# Side-chain substitutions in a nanobody against a glycerophosphodiester phosphodiesterase

A protein surface that mixes hydrocarbon, charge and exposed backbone sets a binder a difficult chemical problem. Covering nonpolar side chains releases water favorably, but any polar group buried along with them needs a new partner. Such a surface was presented here by a glycerophosphodiester phosphodiesterase family protein from Eubacteriales, possibly a single domain of it, and the binder was a nanobody of 125 residues. All structures and binding outcomes described here came from computation rather than measurement.

Target sequence: MKVFAHRGFSYKYPENTLLAFKEALKLDIYGIELDVHKSKDGKLVVIHDEDIKRTFKGNGKVKDYTFEELRNFKCNKEEFENNEDCKIPLLEEVFNLIKDKDIVLNIEIKNDVIDYENIEKDVLDLIKEYNLERKILISSFNHKALEKVKI

Starting nanobody sequence: QVQLVESGGGSVQAGGSLRLSCAASGYTFSDLNVGWFRQAPGKEREGVAALISIYDFTYYADSVKGRFTVSLDNAKNTVYLQMNSLKPEDTALYYCAATSLEYLLNFLPEFYDYWGQGTQVTVSA

Structure prediction before any mutation:
């Protein structure tokens, strides 16, 4: 059975953060799953919702903030709000974390509500830049593309 | 159902070239992600090359980068693996495999839904 840590060790630590991923890597797991959006300035950032309010102290859509602005939001779990590893990560920070680990990374591209320009290609290019082809699965929730394949 | 049929395997001396073909029926390759895998005697099956059809984007294992090229002929509904500068270490049973677009990038055999029968490539020193 292949066990993935959904958004990292998210039962115990803030989901989709470097801390949650670092703690997941201590477990006997097959892989880690995470979610990717695109910031106002085109950075690939790791967070599940289109809006920051559920998981971070603040309001508004990820697409409307630069990465610098996104990095300043503290996570909603007060125990971890001052932890540097509990800020909104870049996708490439996660790549640096896992590149030397025997782990599979499942990247969910969150392009079903907001149609981010070129996000799929940007993710693929970053994977190629880091030579992570063998470690990564990419899933996309563009339902129209998936429905066409299944027909 | 999808059926994959491989051809083009054979024997060649080191430094030579071969072109493998994978023809699909039941679906078009534009609706599938295609991987080439190989299994050498006594070794685990490994990913060699992948094509992400909807982005015309290709990936290669480090051991074959610069020597192997994957391409798609939409008119023939056929994917090719051009293998140049072959080495004895490339000797293996080569498989064409395909999966739905749910997994846009995938070098992991357990995530592929459709497999060909395999075609043998033997490279002599």

Residues are numbered sequentially along each chain, not by an antibody scheme. In the starting model, the nanobody's CDR2 loop lay against a target helix bearing E120, L124 and K128. Its CDR3 loop ran beside the target strand containing L137 and I138 and reached target K2 and Y30. Each candidate was made from, and compared with, the best design so far, called the working design. Substitutions always refer to the nanobody.

1. The CDR3 substitutions E102G, L105I and F111G were, in a word, harmful: predicted binding was far worse. Binder L105 had rested on target L124, I127 and I138 and formed a backbone hydrogen bond with I138. Binder F111 had covered target K2, Y30 and L137, while E102 had only grazed the target. The candidate could not be placed reliably, so its contacts were unknown. Removing an entire aromatic ring and introducing two flexible glycines may have left the loop poorly anchored. The starting design was retained.

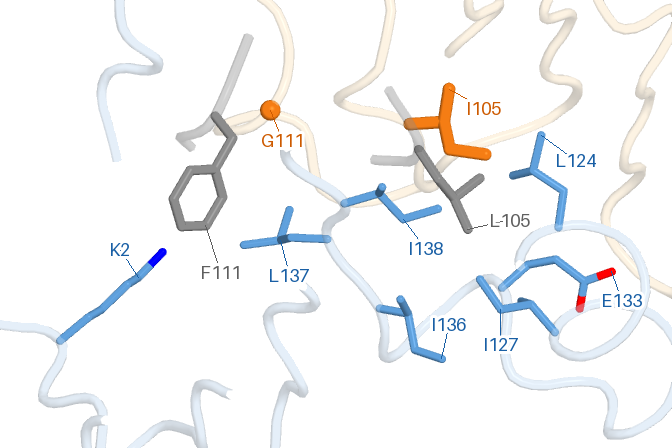
L105I and F111G near target K2, L124, I127, L137 and I138, with old side chains in gray, new ones in orange and target residues in blue. Throughout, dashed lines are the polar contacts of just the one model drawn; only those that persist from model to model count as bonds in the text.

2. The expected effect on affinity of T58N in CDR2 and N106A in CDR3 was detrimental. Binder T58 had hydrogen-bonded through its backbone to target K128, and N106 had lain against target L137. No dependable model of the complex emerged. Asparagine has the same backbone groups as threonine but different conformational preferences, and alanine offers little surface, so either change could have contributed. Neither was kept.

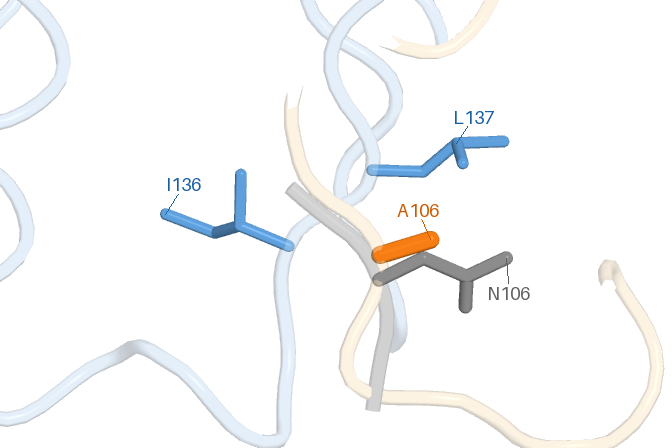
N106A beside target I136 and L137.

3. With S53A in CDR2 and L101Y in CDR3, predicted binding to the target was higher. Binder position 53 made no steady contact before or after. L101 had brushed target L146, and the tyrosine replacing it found no lasting partner. The contacts therefore did not explain the gain. This candidate became the working design.

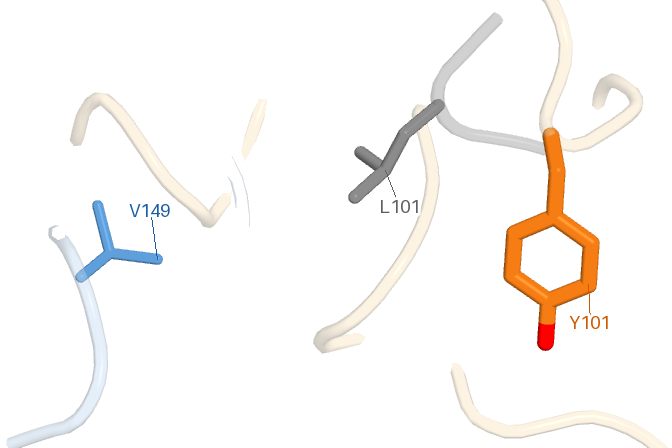
L101Y with target V149.

4. The interface formed with F107H and L108Y, both in CDR3, was predicted to be worse than that of the working design. The histidine stayed against target R134. The tyrosine kept the leucine's contact with target V104 and hydrogen-bonded to the backbone of R134, but gave up L137. Binder E110 gained a salt bridge to target K2, while binder F111 lost K2, F4 and Y30. The new polar bonds apparently did not repay the lost packing, and the pair was discarded.

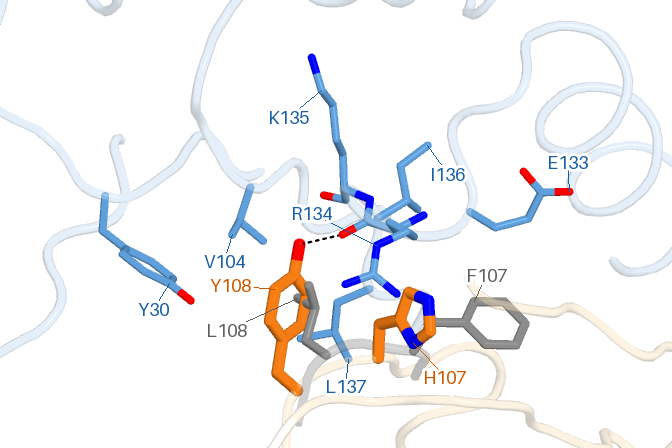
L108Y and F107H among target Y30, V104, R134 and L137.

5. The combination of D31Q in CDR1, Y59A in CDR2, and L108Y and E110Y in CDR3 was, in short, much worse for predicted binding. Binder D31 had no steady partner, but Y59 had lain on target E133 and R134, L108 on V104 and L137, and E110 on K2, with a hydrogen bond to Y30. The candidate's position on the target was uncertain. Disturbing three contacting residues at once was a plausible cause, and the working design stood.

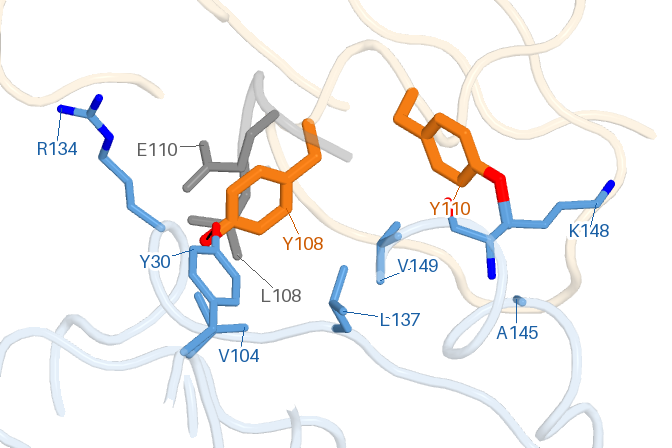
L108Y and E110Y near target Y30, V104, R134 and L137.

6. The predicted effect on affinity of L105R and F107Y in CDR3 was strongly detrimental. Binder L105 had sat among target L124, I127, I136 and I138, and F107 against R134. No reliable arrangement was found for the candidate. Arginine would have brought a charge into a hydrocarbon patch with little to compensate for lost hydration, which seemed a likelier difficulty than the added hydroxyl at 107. Both were rejected.

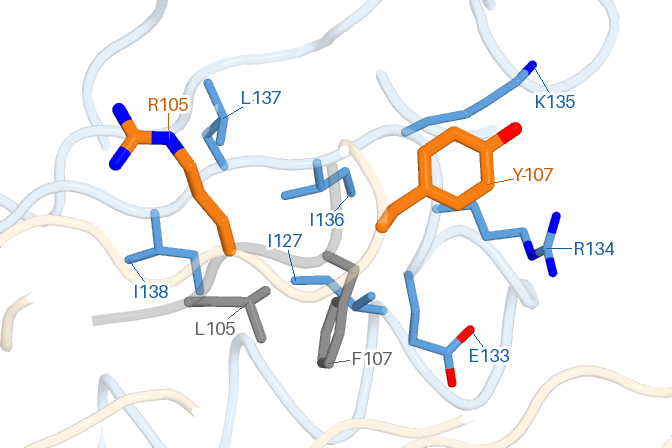
L105R and F107Y, with the variant laid onto the earlier design's pose, near target I127, R134, I136 and I138.

7. For F57E in CDR2 and L104I in CDR3, computed binding was lower. The glutamate formed a salt bridge with target K128, replacing the ring's packing on L124 and K128. Binder L104 had touched target E120 and I138 and bonded to the I138 backbone, whereas the isoleucine touched L137 instead. The nanobody shifted, bringing its Y101 onto target L137, S139 and H143 but breaking the bond from its T58 to K128. An exposed salt bridge was probably poor compensation for the lost packing and backbone bonds. The working design was unchanged.

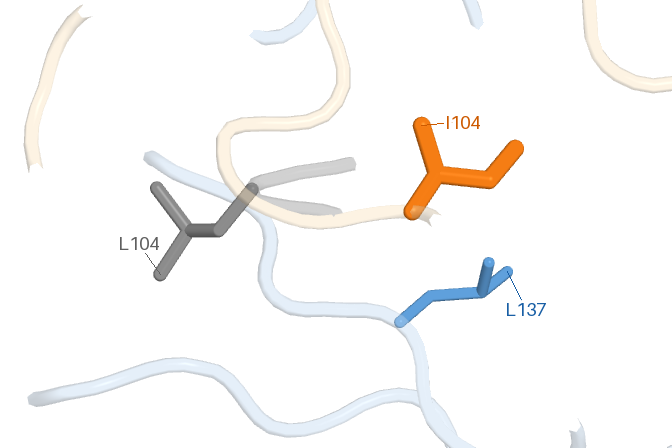
L104I beside target L137, with the old binder laid onto the new pose.

8. With Y101G, Y103I, L105P and N106L in CDR3, the predicted interface was far better than that of the working design. Position 101 remained without steady contact. Binder I103 kept target L137 and added H143 and L146. P105 only skimmed the target, giving up the leucine's packing and its backbone bond to I138, while L106 moved from target L137 to I127 and E133.

The nanobody settled into a new position, in which its F57 gained target D125 and its Y59 packed on L124 and bonded to that residue's backbone. Proline restricts backbone rotation and may have shaped the loop so that its neighbors covered more nonpolar surface, although no single substitution could be credited. All four were carried forward.

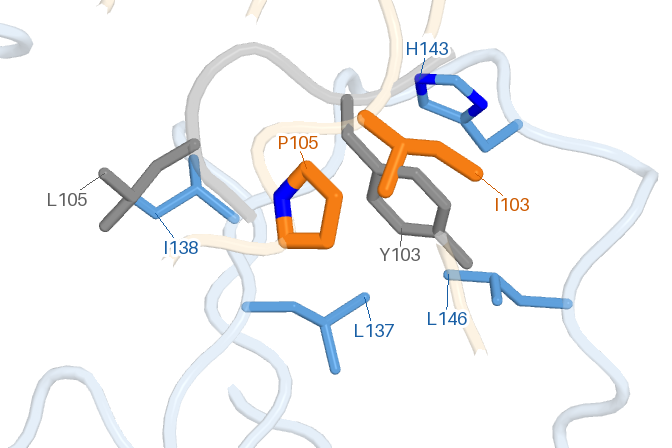
L105P and Y103I near target L137, I138, H143 and L146, with the old binder laid onto the new pose.

9. I52R and Y59H in CDR2, with L104P in CDR3, could be summed up as far worse for predicted binding. Binder position 52 lost target L124, and position 59 lost L124, I127, K128 and E133. Proline, which has no backbone NH, did not preserve the bond from 104 to target I138; binder I103 took it over as the nanobody shifted. Binder F57 and T58 also lost K128. The release of so much of the helix probably contributed to the decline, and the candidate was dropped.

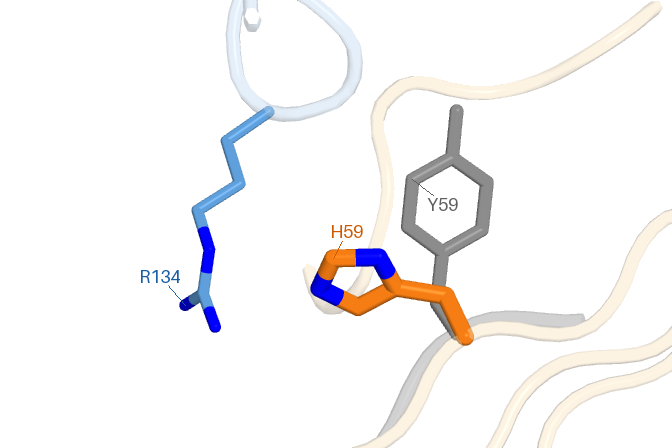
Y59H near target R134, with the old binder laid onto the new pose.

10. The computed effect on affinity of I52L and T58Y in CDR2 was severely detrimental. Neither new residue held a steady contact, whereas I52 had touched target L124 and T58 had bonded to K128. That lysine now bonded to binder Y59, Y60 and D62, but binder Y55 lost target L124, and F57 lost D125 and K128. As with the fourth candidate, added polar bonds seemed not to offset lost packing. The working design remained.

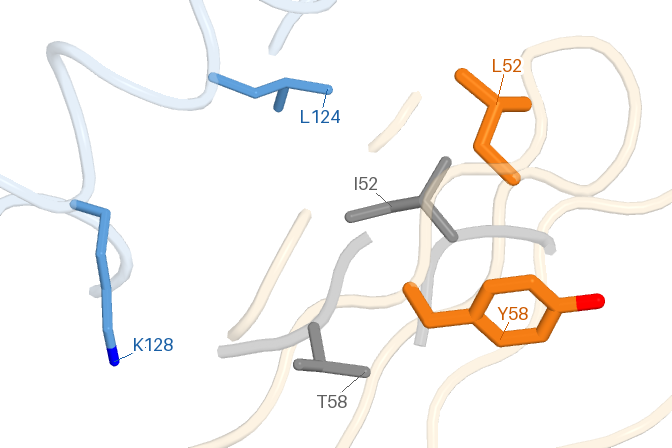
I52L and T58Y beside target L124 and K128.

11. For Y59R in CDR2 and I103L in CDR3, expected binding was much lower. Binder Y59 had spanned target L124, I127, K128 and E133, and I103 had covered L137, H143 and L146. The candidate had no well-defined binding position. Arginine might have paired with E133, but would also have faced a lysine and two aliphatic side chains. The altered branching at 103 could have mattered too. Neither change was adopted.

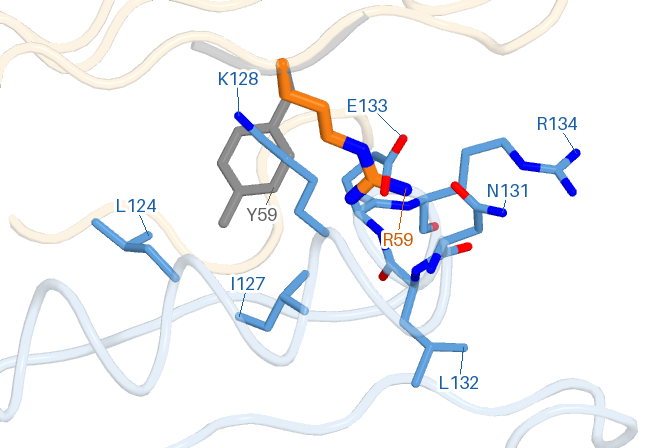
Y59R, with the variant laid onto the earlier design's pose, near target L124, I127, K128 and E133.

12. With F57Y in CDR2 and E102G, L108A and E110D in CDR3, the predicted interface was far poorer than that of the working design. Binder F57 had rested on the helix, E102 had bonded to the backbone of target S140, and E110 had reached K2 and Y30. Binder L108 had filled the space beside target V104 and residues R134 through L137. No trustworthy placement was obtained. Cutting that leucine back to a methyl group was one plausible cause among four, and the candidate was set aside.

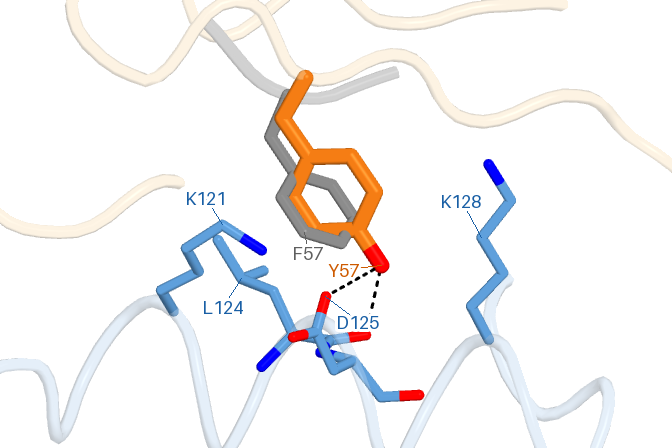
F57Y against target K121, L124, D125 and K128.

13. In a word, I103V and E110D in CDR3 were worse for predicted binding. Each shortened a side chain by one carbon. The valine still touched target L137 but no longer reached H143 or L146. The aspartate formed a salt bridge with target K2 but lost the hydrogen bond to Y30. Reach apparently mattered at one or both positions, and the longer residues were retained.

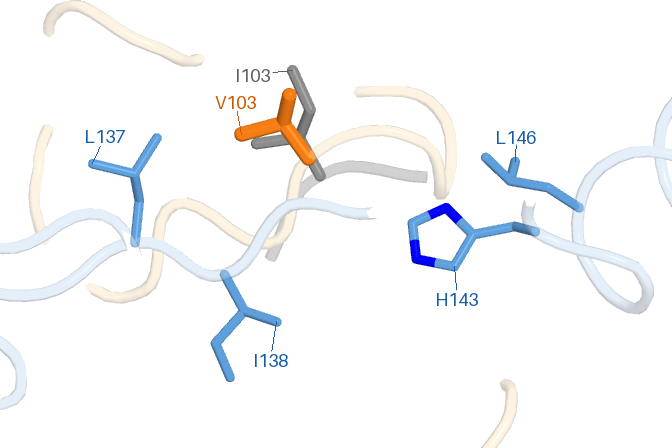
I103V near target L137, I138, H143 and L146.

14. The modelled effect on affinity of L104M and F111Y in CDR3 was unfavorable. The methionine preserved both packing and backbone bonding with target I138. The tyrosine hydrogen-bonded to target Y30 and stayed on Y30 and L137, but lost K2, F4 and L146. Binder I103 also lost target H143, and E110 lost K2. Satisfying the new hydroxyl may have drawn the ring off part of its nonpolar seat. The pair was not kept.

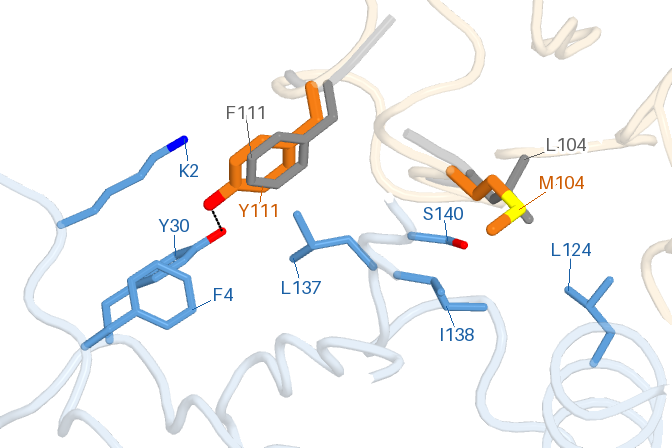
F111Y and L104M among target K2, F4, Y30, L137 and I138.

15. For Y59F in CDR2, with L106I and F111W in CDR3, predicted binding was higher. Binder F59 gave up the hydrogen bond to target L124 but kept all of the tyrosine's packing partners, and I106 remained on target I127 and E133. The tryptophan hydrogen-bonded to target Y30 while still covering K2, F4, Y30 and L137, although it lost L146 and binder I103 lost H143. Unlike tyrosine, the larger indole seemed able to add a polar bond while retaining most of the packing, though its share of the gain was not isolated. This became the working design.

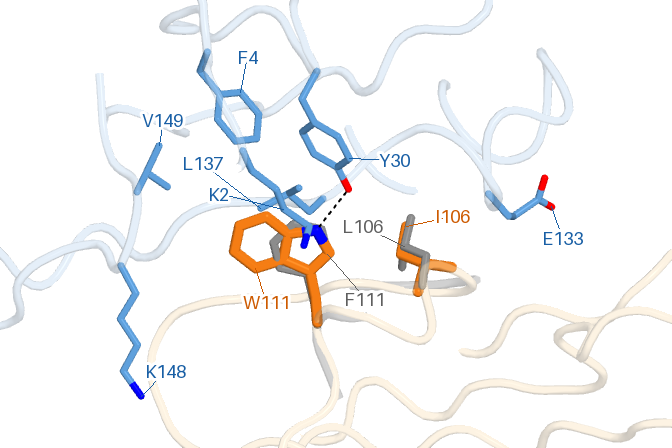
F111W and L106I near target K2, F4, Y30, E133 and L137.

16. The interface with L104N and L108F in CDR3 was predicted to be far worse than that of the working design. The asparagine kept the backbone bond to target I138 but no longer packed against it. The phenylalanine retained target V104, R134 and L137 and exchanged I136 for K135. A polar amide and a flat ring may have suited these aliphatic surfaces less well than leucine, but the modest contact changes did not fully explain so large a decline. Both leucines stayed.

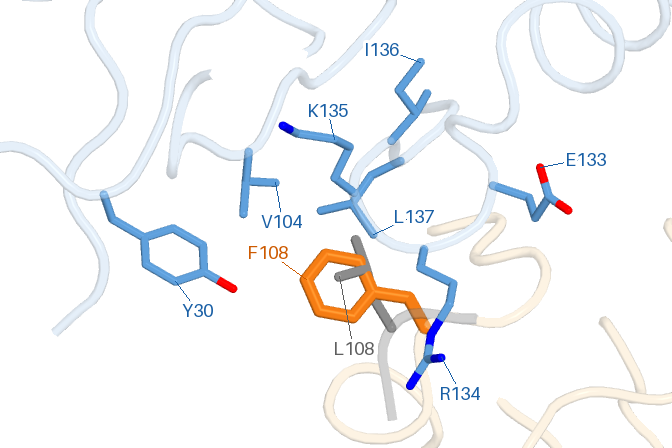
L108F among target V104, R134, K135, I136 and L137.

17. Y55F and F59Y in CDR2, with F107I in CDR3, were, in brief, a setback for predicted binding. Binder F55 added target L124 to its contact with E120. The restored Y59, however, left L124, I127 and K128, keeping E133 and hydrogen-bonding to R134. Binder I107 still lay on target E133 and R134 but lost the backbone bond to E133. Binder I106 gained a backbone bond to target I136, while F57, L104 and L108 each lost a packing contact. These scattered losses probably outweighed the gains, and the candidate was discarded.

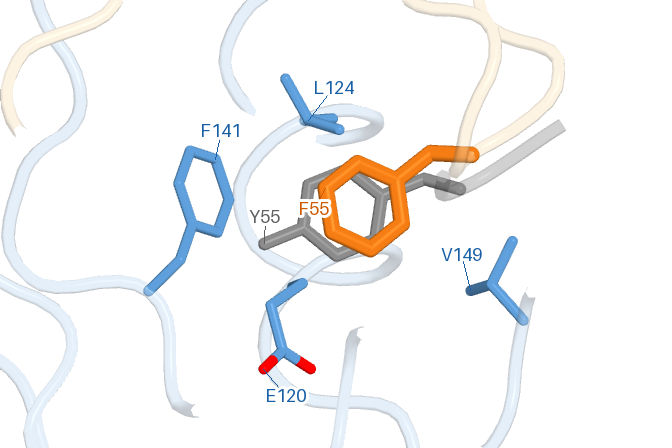
Y55F near target E120, L124 and F141.

18. The expected effect on affinity of F59M in CDR2 and E102V in CDR3 was highly detrimental. The methionine kept target K128 and E133 but lost L124 and I127, and binder F57 lost D125. The valine made only glancing contact, without the backbone bond to target S140. The flexible methionine may have covered the helix less well than a ring, while a branched residue at 102 may have altered the backbone geometry. The working design was kept.

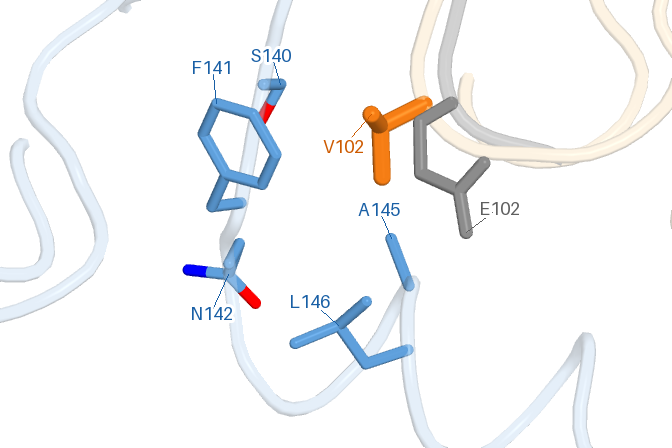
E102V beside target S140, F141 and N142.

The best design overall was the fifteenth candidate, which carried S53A, Y59F, L101G, Y103I, L105P, N106I and F111W relative to the start. Its predicted binding was far better than that of the starting nanobody, and its interface was modelled with confidence.

Final nanobody sequence: QVQLVESGGGSVQAGGSLRLSCAASGYTFSDLNVGWFRQAPGKEREGVAALIAIYDFTFYADSVKGRFTVSLDNAKNTVYLQMNSLKPEDTALYYCAATSGEILPIFLPEWYDYWGQGTQVTVSA

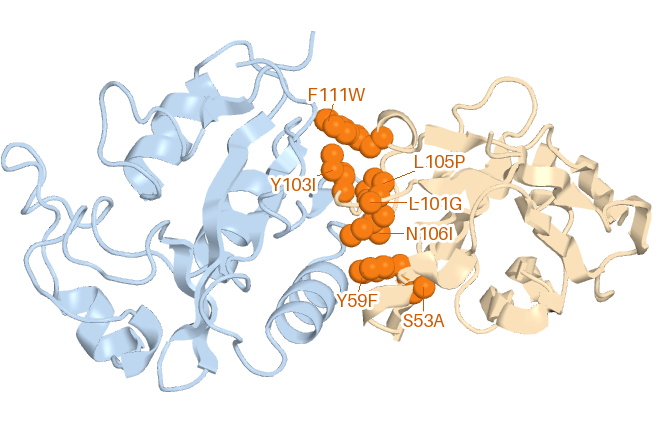
The whole final complex, with the target in pale blue, the binder in pale orange and the side chains that differ from the start as orange spheres.

Because every candidate combined substitutions, the preferences at individual positions remained inferences. On the target helix, the predictions favored aromatic rings at binder 57 and 59 over L124, I127 and K128, with an aliphatic residue at 106 against I127 and E133. Along the strand, they favored isoleucine at 103 on target L137, leucine at 104 on I138, and leucine at 108 beside V104 and L137, in a loop with proline at 105. At 111 they favored a large aromatic side chain covering target K2, F4, Y30 and L137, with tryptophan and the neighboring E110 both bonding to Y30.

The favored arrangement also preserved backbone hydrogen bonds from binder 58, 102, 104 and 107 to target K128, S140, I138 and E133, respectively. The predictions argued against placing charges over the nonpolar patches, shortening the side chains that covered them, using aromatic rings at 108, or trading established packing for a salt bridge or an extra hydrogen bond.